A binder for this site on YhbY, a gammaproteobacterial RNA-binding protein involved in ribosome assembly, faces mixed chemistry. Acidic side chains, hydrophobic ones and neutral polar groups lie close together across helices and loops, and covering any charged or polar group means paying for the water it loses. Here a series of nanobody variants is ranked against that surface. All the structures and binding outcomes come from computation; none has been measured.

The target sequence: MSKYTNKQIRHLRSLAHERKPVVIIGDKGLTQGVVDEIKNALEIHELIKVKIRTEEREDRNEMINLITQRTGSTQVQLVGHIVTLFKRSKEAKIPLPKS

The starting nanobody: QWQLVESGGGLVQAGGSLRLSCTASGFTLSRFIMGWYRQTAGNEREWVAFILRRGKTFYADSVKGRFTISRDNAKNTVYLQMNSLKPEDTAVYYCAANDVGTLDESWGQGTPVTVSS

Modelled complex:
Amino acid sequence: MSKYTNKQIRHLRSLAHERKPVVIIGDKGLTQGVVDEIKNALEIHELIKVKIRTEEREDRNEMINLITQRTGSTQVQLVGHIVTLFKRSKEAKIPLPKS
Amino acid sequence: QWQLVESGGGLVQAGGSLRLSCTASGFTLSRFIMGWYRQTAGNEREWVAFILRRGKTFYADSVKGRFTISRDNAKNTVYLQMNSLKPEDTAVYYCAANDVGTLDESWGQGTPVTVSS
């Protein structure tokens, strides 16, 4: 069950369109350093892209589940190897449409 | 009620080997992403290895080539084979299960490992 409405998710997807990945997860997988890097990026930007360099889609989805759990973020979109993540920072920088 | 129980820790000389086990009760491990973590005094828990449901494994750089994570779904158990142990590997080792569907996380109580020089 999504934490956000379909309208909110579409809004986030539109904002993310032009953004470039800020974190790349390679062969080392989901290290504590990578988790910390994602957490920091989410606090600064709230909405980020992460590139996940795994070949199998099922494995990529499982890694994304671990990432959201470890960072407290929500998956907004997955296109190929690039996941879009959102987490509202303390300052709530990105406004979301109501309902 | 579901539980993870680690075992197999202990005292071992540098260069030695140890096999940790983590057995689940009350739930079926095959539905979970399984991992091992470790923690030294005064530090945050450090990820060591994890294994995905389809069997793909990932390792921290500090243990790659020396440690092997595996699972035996029939025994409801995940293992960490630790070879060529170093004093730096001294820590309390924790097993963790991550539910793919709910994203819930469960942890064991930990098993201490001491590597003497």
């Amino acid at each position: 069950m999504s934490k956000y409405t379909n309208k909110q998710i579409r809004h986030l997807r539109s904002l993310a369109h032009e953004r470039k990945p800020v974190v790349i997860i390679g062969d080392k997988g989901l290290t504590q350093g990578v988790v910390d890097e994602i957490k920091n990026a989410l606090e600064i930007h709230e909405l980020i892209k992460v590139k996940i360099r795994t070949e199998e889609r099922e494995d990529r989805n499982e890694m994304i589940n671990l990432i959201t759990q470890r960072t407290g973020s929500t998956q907004v979109q997955l296109v190929g190897h690039i996941v879009t993540l959102f987490k509202r920072s303390k300052e709530a920088k990105i406004p979301l449409p109501k309902s | 009620q579901w539980q993870l129980v680690e075992s197999g820790g202990g005292l071992v000389q540098a260069g030695g080997s140890l096999r940790l086990s983590c057995t689940a009760s009350g739930f079926t491990l095959s539905r979970f992403i399984m991992g091992w973590y470790r923690q030294t005094a005064g530090n945050e828990r450090e990820w060591v290895a994890f294994i995905l449901r389809r069997g793909k494994t990932f390792y921290a750089d500090s243990v790659k080539g020396r440690f092997t994570i595996s699972r035996d779904n029939a025994k409801n158990t995940v293992y960490l084979q630790m070879n060529s142990l170093k004093p730096e590997d001294t820590a309390v080792y924790y097993c963790a299960a991550n539910d793919v569907g709910t994203l819930d996380e469960s942890w064991g109580q930990g098993t201490p490992v001491t590597v003497s020089s």

Residues are numbered sequentially along each chain, not by an antibody scheme. Each round mutates the running best, initially the starting nanobody, and is compared with it.

Round 1 tries R54Y in CDR2, where the binder's Arg54 forms salt bridges with the target's Glu56, Glu58 and Asp59. The variant ranks lower. The model cannot place it reliably, but a neutral ring is probably a poor substitute for a positive charge among these acids.

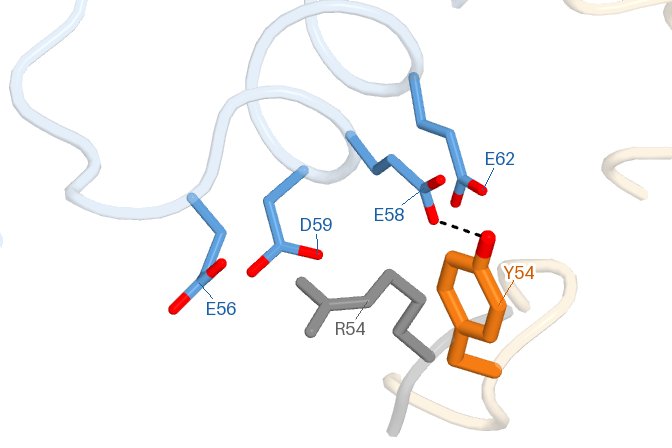
R54Y beside target Glu56, Glu58 and Asp59, with the old side chain gray, the new one orange and target residues blue. Only one of the repeated predictions is pictured each time, with dashes for its possible hydrogen bonds; the description keeps to bonds found in a majority of the models.

In round 2, F58R replaces a CDR2 ring that rests against the target's Gly29 and Met63. By the model, binding becomes less likely. No dependable structure emerges; a charged group may be unwelcome on this nonpolar patch.

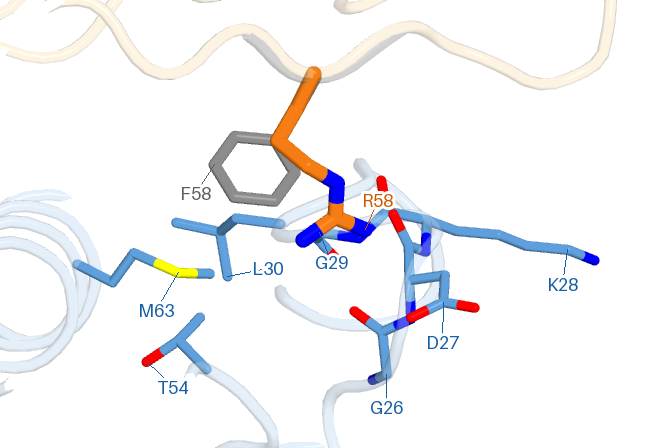
F58R, laid onto the earlier pose, near target Gly29, Leu30 and Met63.

Round 3 returns to the arginine facing the target's acidic cluster with R54N. This ranks lower, with its placement unresolved. Asparagine can donate hydrogen bonds, so polarity alone seems unable to replace arginine's charge and reach.

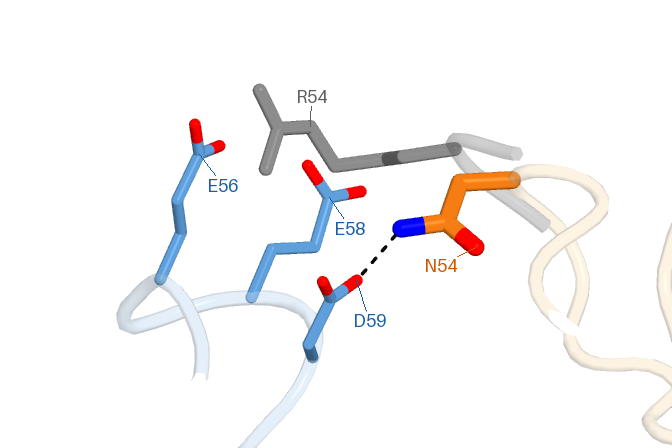
R54N with target Glu56, Glu58 and Asp59.

Round 4, K56T+F58T, changes the lysine touching the target's Asp59 and the ring over Gly29 and Met63. The pair ranks lower, and its contacts are uncertain. Lost charge, lost hydrophobic surface or both could be responsible.

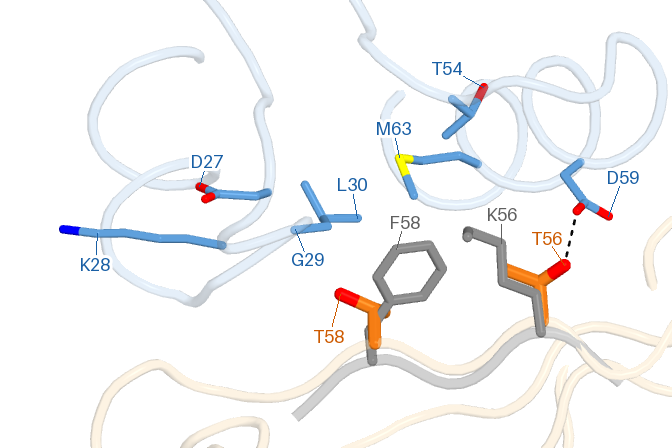
K56T+F58T near target Gly29, Asp59 and Met63.

L52A, in round 5, shortens a CDR2 leucine lying against the target's Asp59 and Glu62. The model finds this variant less likely to bind and settles on no clear pose. Even acidic residues offer carbon atoms to pack against, and alanine may be too short to reach them.

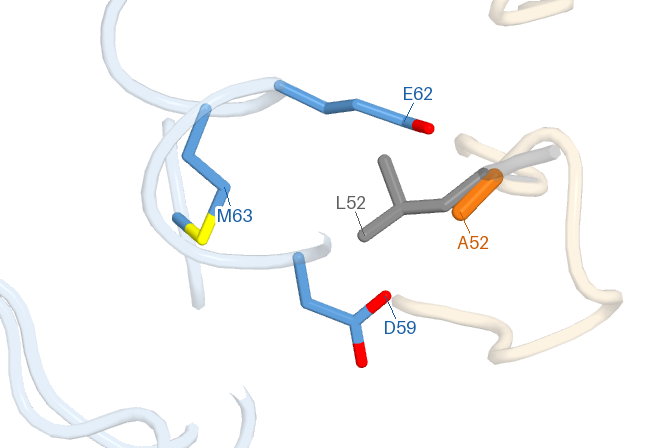
L52A, overlaid on the earlier pose, with target Asp59, Glu62 and Met63.

Round 6 tests R53H. The binder's Arg53 engages the target's Glu62 through packing, a salt bridge and a backbone hydrogen bond. Histidine ranks lower. Its contacts cannot be trusted, but a shorter, mostly neutral side chain would presumably give up the salt bridge.

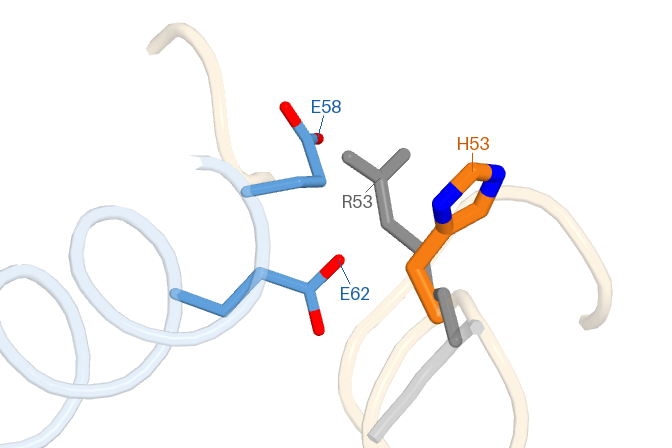
R53H beside target Glu58 and Glu62.

Round 7 moves to CDR1 with I33K, where isoleucine touches the target's Glu62 and Leu66. Binding is less likely, by the model, and the geometry is unclear. Despite the nearby acid, burying a long, charged side chain beside Leu66 may cost too much.

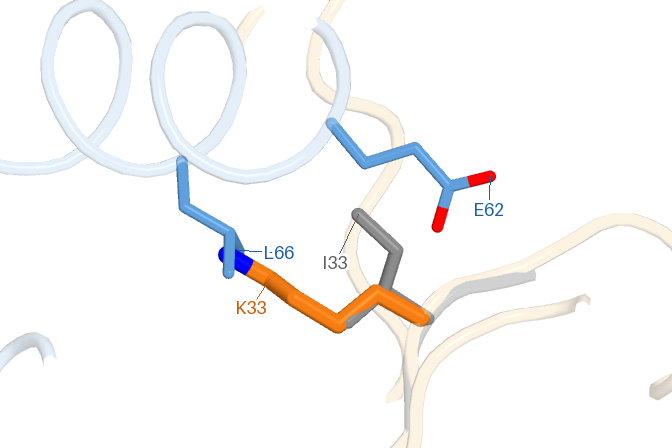
I33K, placed on the earlier pose, with target Glu62 and Leu66.

Round 8 combines L52K+R53H, altering neighbors that both contact the target's Glu62. The variant ranks lower and has no reliable pose. Moving a positive charge one position along apparently fails to rescue R53H, though the lysine's own effect is not isolated.

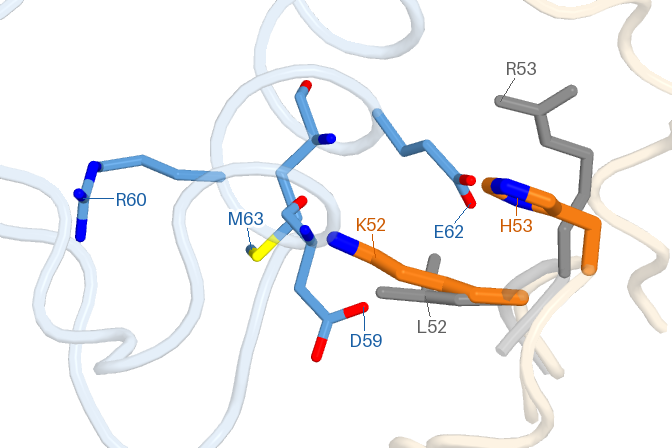
L52K+R53H, laid onto the earlier pose, near target Asp59, Glu62 and Met63.

In round 9, R53Y+R54Q replaces both CDR2 arginines that pair with the target's acids. It ranks below the running best. The model offers no firm structure, but the loss of charge pairing is a plausible cause.

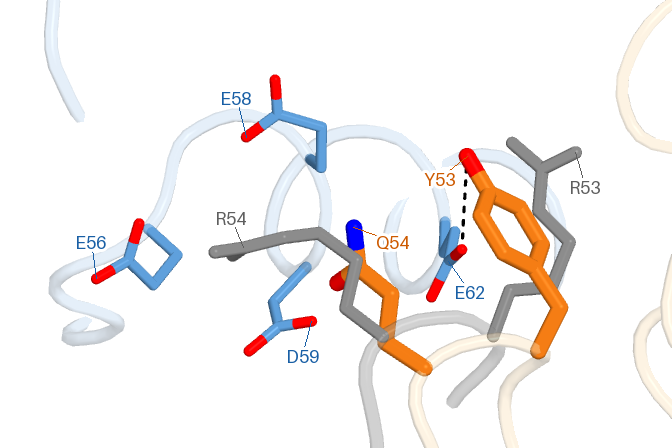
R53Y+R54Q with target Glu56, Glu58, Asp59 and Glu62.

Round 10 brings N98E to CDR3, where asparagine touches the target's Leu66 and hydrogen-bonds to Gln69. The model rates it less likely to bind, leaving its contacts undetermined. Glutamate's side chain cannot normally donate a hydrogen bond, and its charge may suit this acid-rich site poorly.

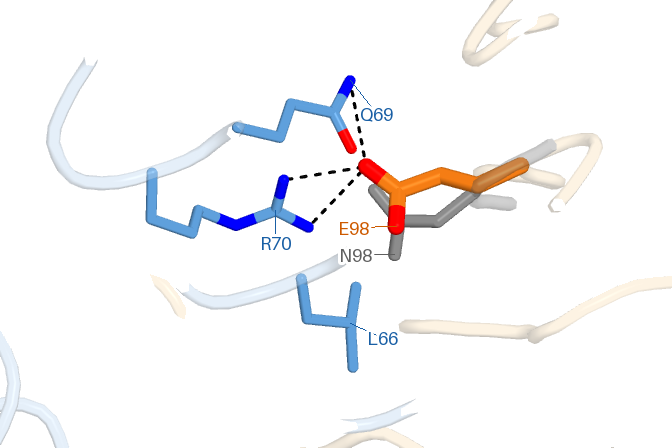
N98E near target Leu66, Gln69 and Arg70.

Round 11 is R54H+L103S. Arg54 faces the acidic cluster, while Leu103 in CDR3 lies against the target's Asn65 and makes a backbone hydrogen bond to Gln69. The combination ranks lower, without a convincing pose. Removing the arginine could be enough to explain this, so serine's effect stays unknown.

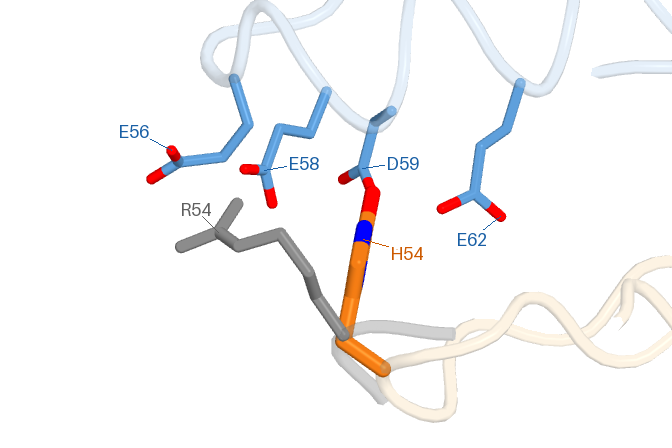
R54H with target Glu56, Glu58 and Asp59.

With R54H+K56Y, round 12 swaps the binder's arginine and lysine next to the target's Asp59. By the model, this is less likely to bind. Its placement is uncertain, though reduced positive charge again fits the result. The starting nanobody is still the running best.

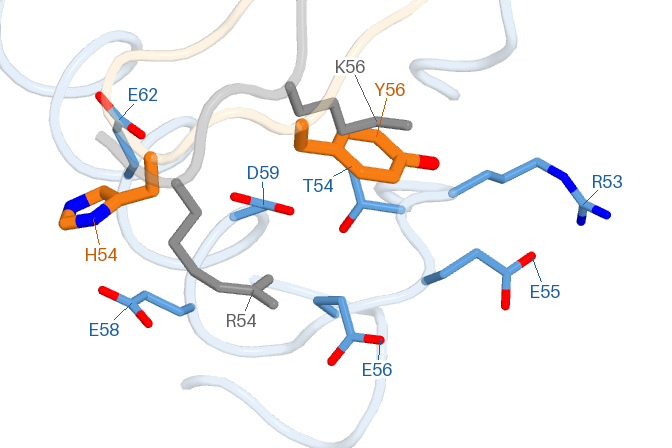
R54H+K56Y near target Glu56, Glu58 and Asp59.

Round 13 tries L103N, changing the CDR3 leucine beside the target's Asn65 and Gln69. It ranks far higher and becomes the running best. Asn103 keeps the leucine's contacts and adds a hydrogen bond to the target's Thr68. Elsewhere, the binder's Trp47 now meets the target's Arg70, while the binder's Asn98 loses its bond to Gln69. An amide of roughly leucine's size probably matches this polar stretch of helix better.

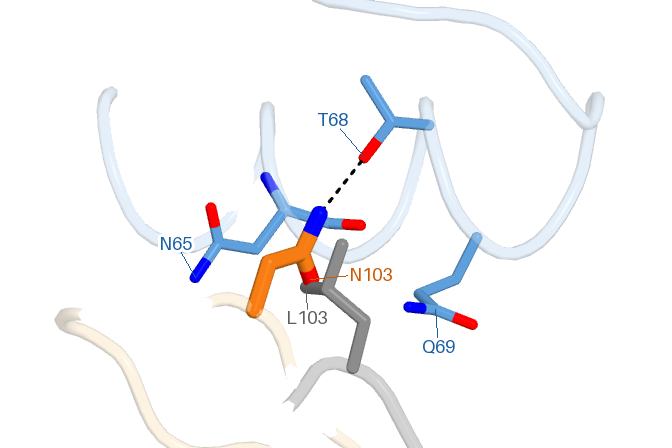
L103N with target Asn65, Thr68 and Gln69.

In round 14, F58Y adds a hydroxyl to the ring now touching the target's Gly29, Leu30 and Met63. The ranking is essentially unchanged, so Phe58 stays. Tyrosine keeps the Gly29 and Met63 contacts but not Leu30, and the binder's Asn103 gains a hydrogen bond to the target's Gln69. The aromatic ring seems to be what matters.

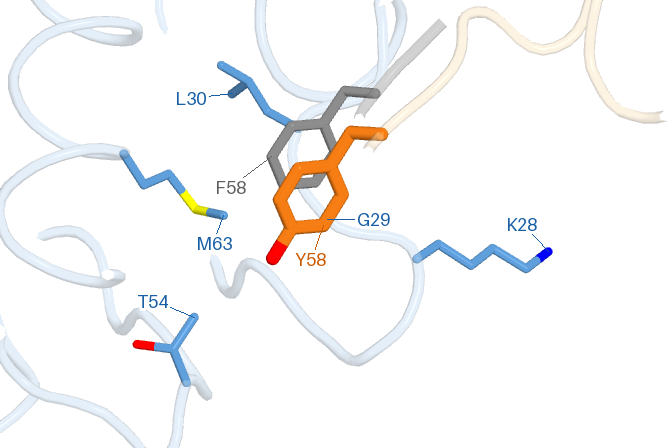
F58Y beside target Gly29, Leu30 and Met63.

Round 15, N103Y, replaces the asparagine bonded to the target's Thr68. The variant ranks far lower. Tyrosine lies against Asn65 and Gln69 and bonds to the latter's backbone, but the Thr68 bond is gone. The binder also gains contacts through Trp47 and Asn98 and loses others through Phe50 and Glu105. The bulky ring may both miss Thr68 and shift the interface.

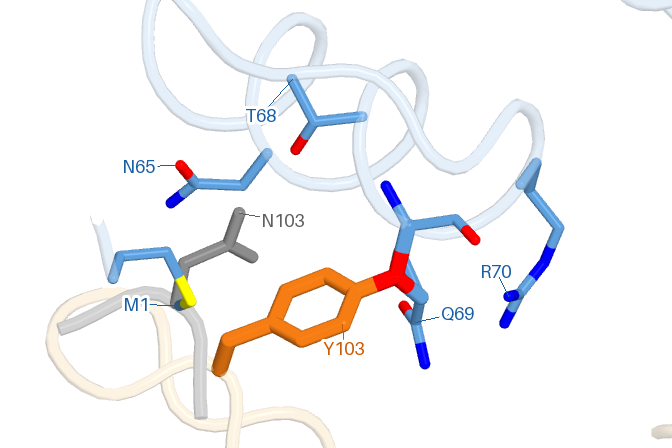
N103Y near target Asn65, Thr68 and Gln69.

Round 16 applies I33A to the CDR1 isoleucine against the target's Glu62 and Leu66. By the model, binding is more likely, and the mutation is carried forward. Alanine only grazes Glu62, while the binder's Asn103 picks up a hydrogen bond to the target's Gln69. The local contacts do not explain the gain; perhaps a small residue lets nearby loops settle where isoleucine or lysine would crowd them.

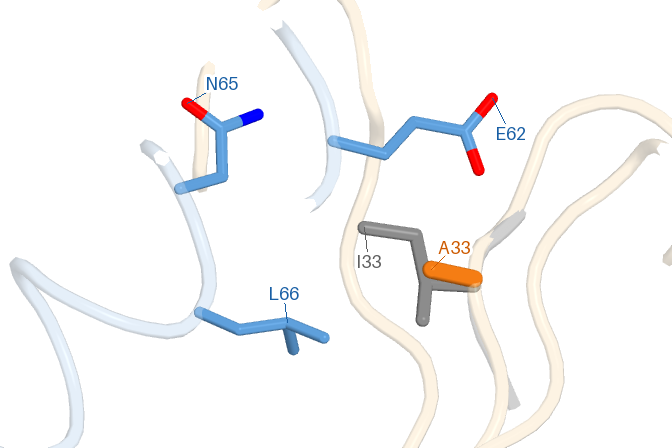
I33A with target Glu62, Asn65 and Leu66.

Round 17 repeats R54Y on this updated design, whose Arg54 forms salt bridges with the target's Glu56 and Glu58. It ranks far lower and cannot be placed with confidence. The changes elsewhere do not appear to make this charge dispensable.

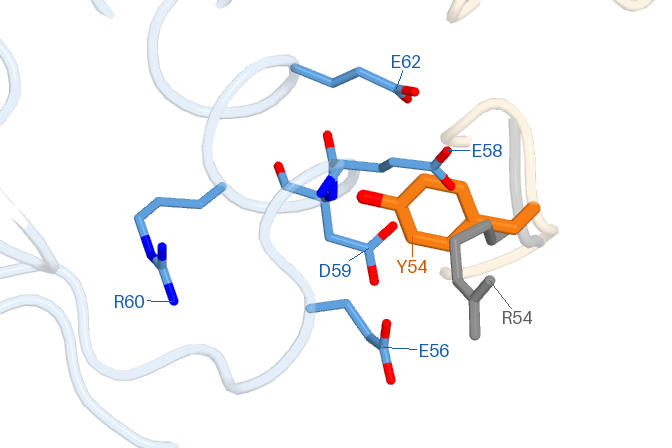
R54Y, overlaid on the earlier pose, near target Glu56, Glu58 and Asp59.

Round 18 pairs M34L+F50V. Met34 in CDR1 has no consistent contact with the target, while Phe50 in CDR2 sits against the target's Leu66 and Arg70. The pair ranks higher and becomes the running best. Leu34 likewise makes no lasting contact, and Val50 touches only Leu66. The binder's Trp47 gains contact with the target's Leu30 but loses a hydrogen bond to Gln32, and the binder's Asn98 now reaches Leu66. A smaller hydrophobic residue may let its neighbors close in, but neither mutation can be credited alone.

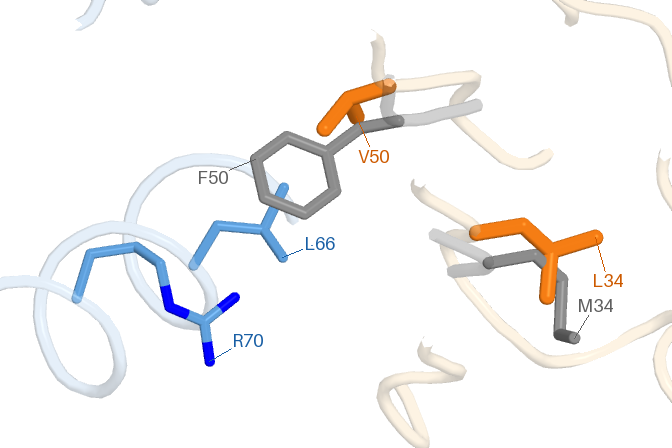
M34L+F50V with target Leu66 and Arg70.

Round 19 tests R54Y+N98R. Here the binder's Arg54 touches the target's Glu58 and forms a salt bridge with Glu56, while its Asn98 hydrogen-bonds to the target's Asn65 and touches Leu66. The model judges the variant far less likely to bind and gives no trustworthy pose. R54Y could account for the drop, leaving the effect of N98R open.

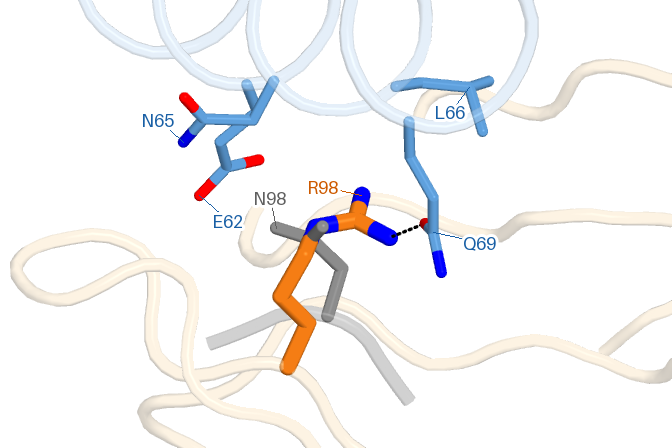
N98R near target Glu62, Asn65, Leu66 and Gln69.

The best design overall comes from round 18 and carries I33A+M34L+F50V+L103N. It ranks far higher than the start, and its interface is predicted with confidence.

Its sequence: QWQLVESGGGLVQAGGSLRLSCTASGFTLSRFALGWYRQTAGNEREWVAVILRRGKTFYADSVKGRFTISRDNAKNTVYLQMNSLKPEDTAVYYCAANDVGTNDESWGQGTPVTVSS

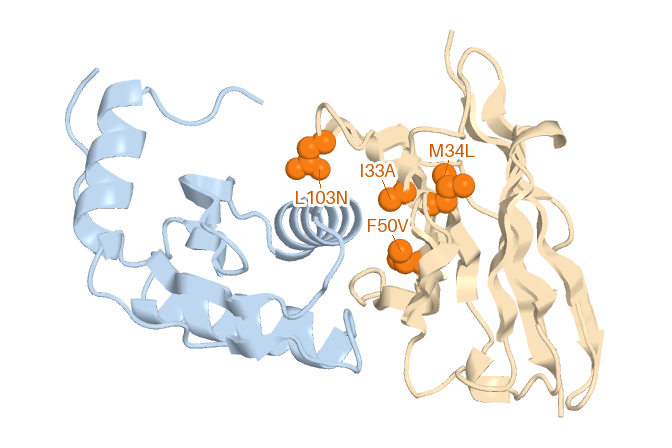
The final complex, with the target pale blue, the binder pale orange and side chains that differ from the start as orange spheres.

The predictions favor a binder that matches each part of this site separately. Facing the target's Glu56, Glu58, Asp59 and Glu62, they favor arginines at binder positions 53 and 54, with Leu52 packed alongside. Over the hydrophobic surface formed by the target's Leu30, Met63 and Leu66, they favor an aromatic ring at binder position 58, accompanied by Trp47 and a hydrophobic residue at 50, where valine serves in combination with Leu34.

Along the target's Asn65, Thr68 and Gln69, the preference is for compact amides, above all the binder's Asn103, with Asn98 and the backbone of Val100 adding hydrogen bonds. The binder's Tyr37, Glu105 and Trp107 meet the target's Arg70, and its Glu44 pairs with the target's Lys39, although no round tests these positions. The predictions favor keeping binder position 33 small, and they argue against removing the CDR2 arginines, trimming Leu52 to alanine, putting tyrosine at 103, or introducing charge at 33, 58 or 98.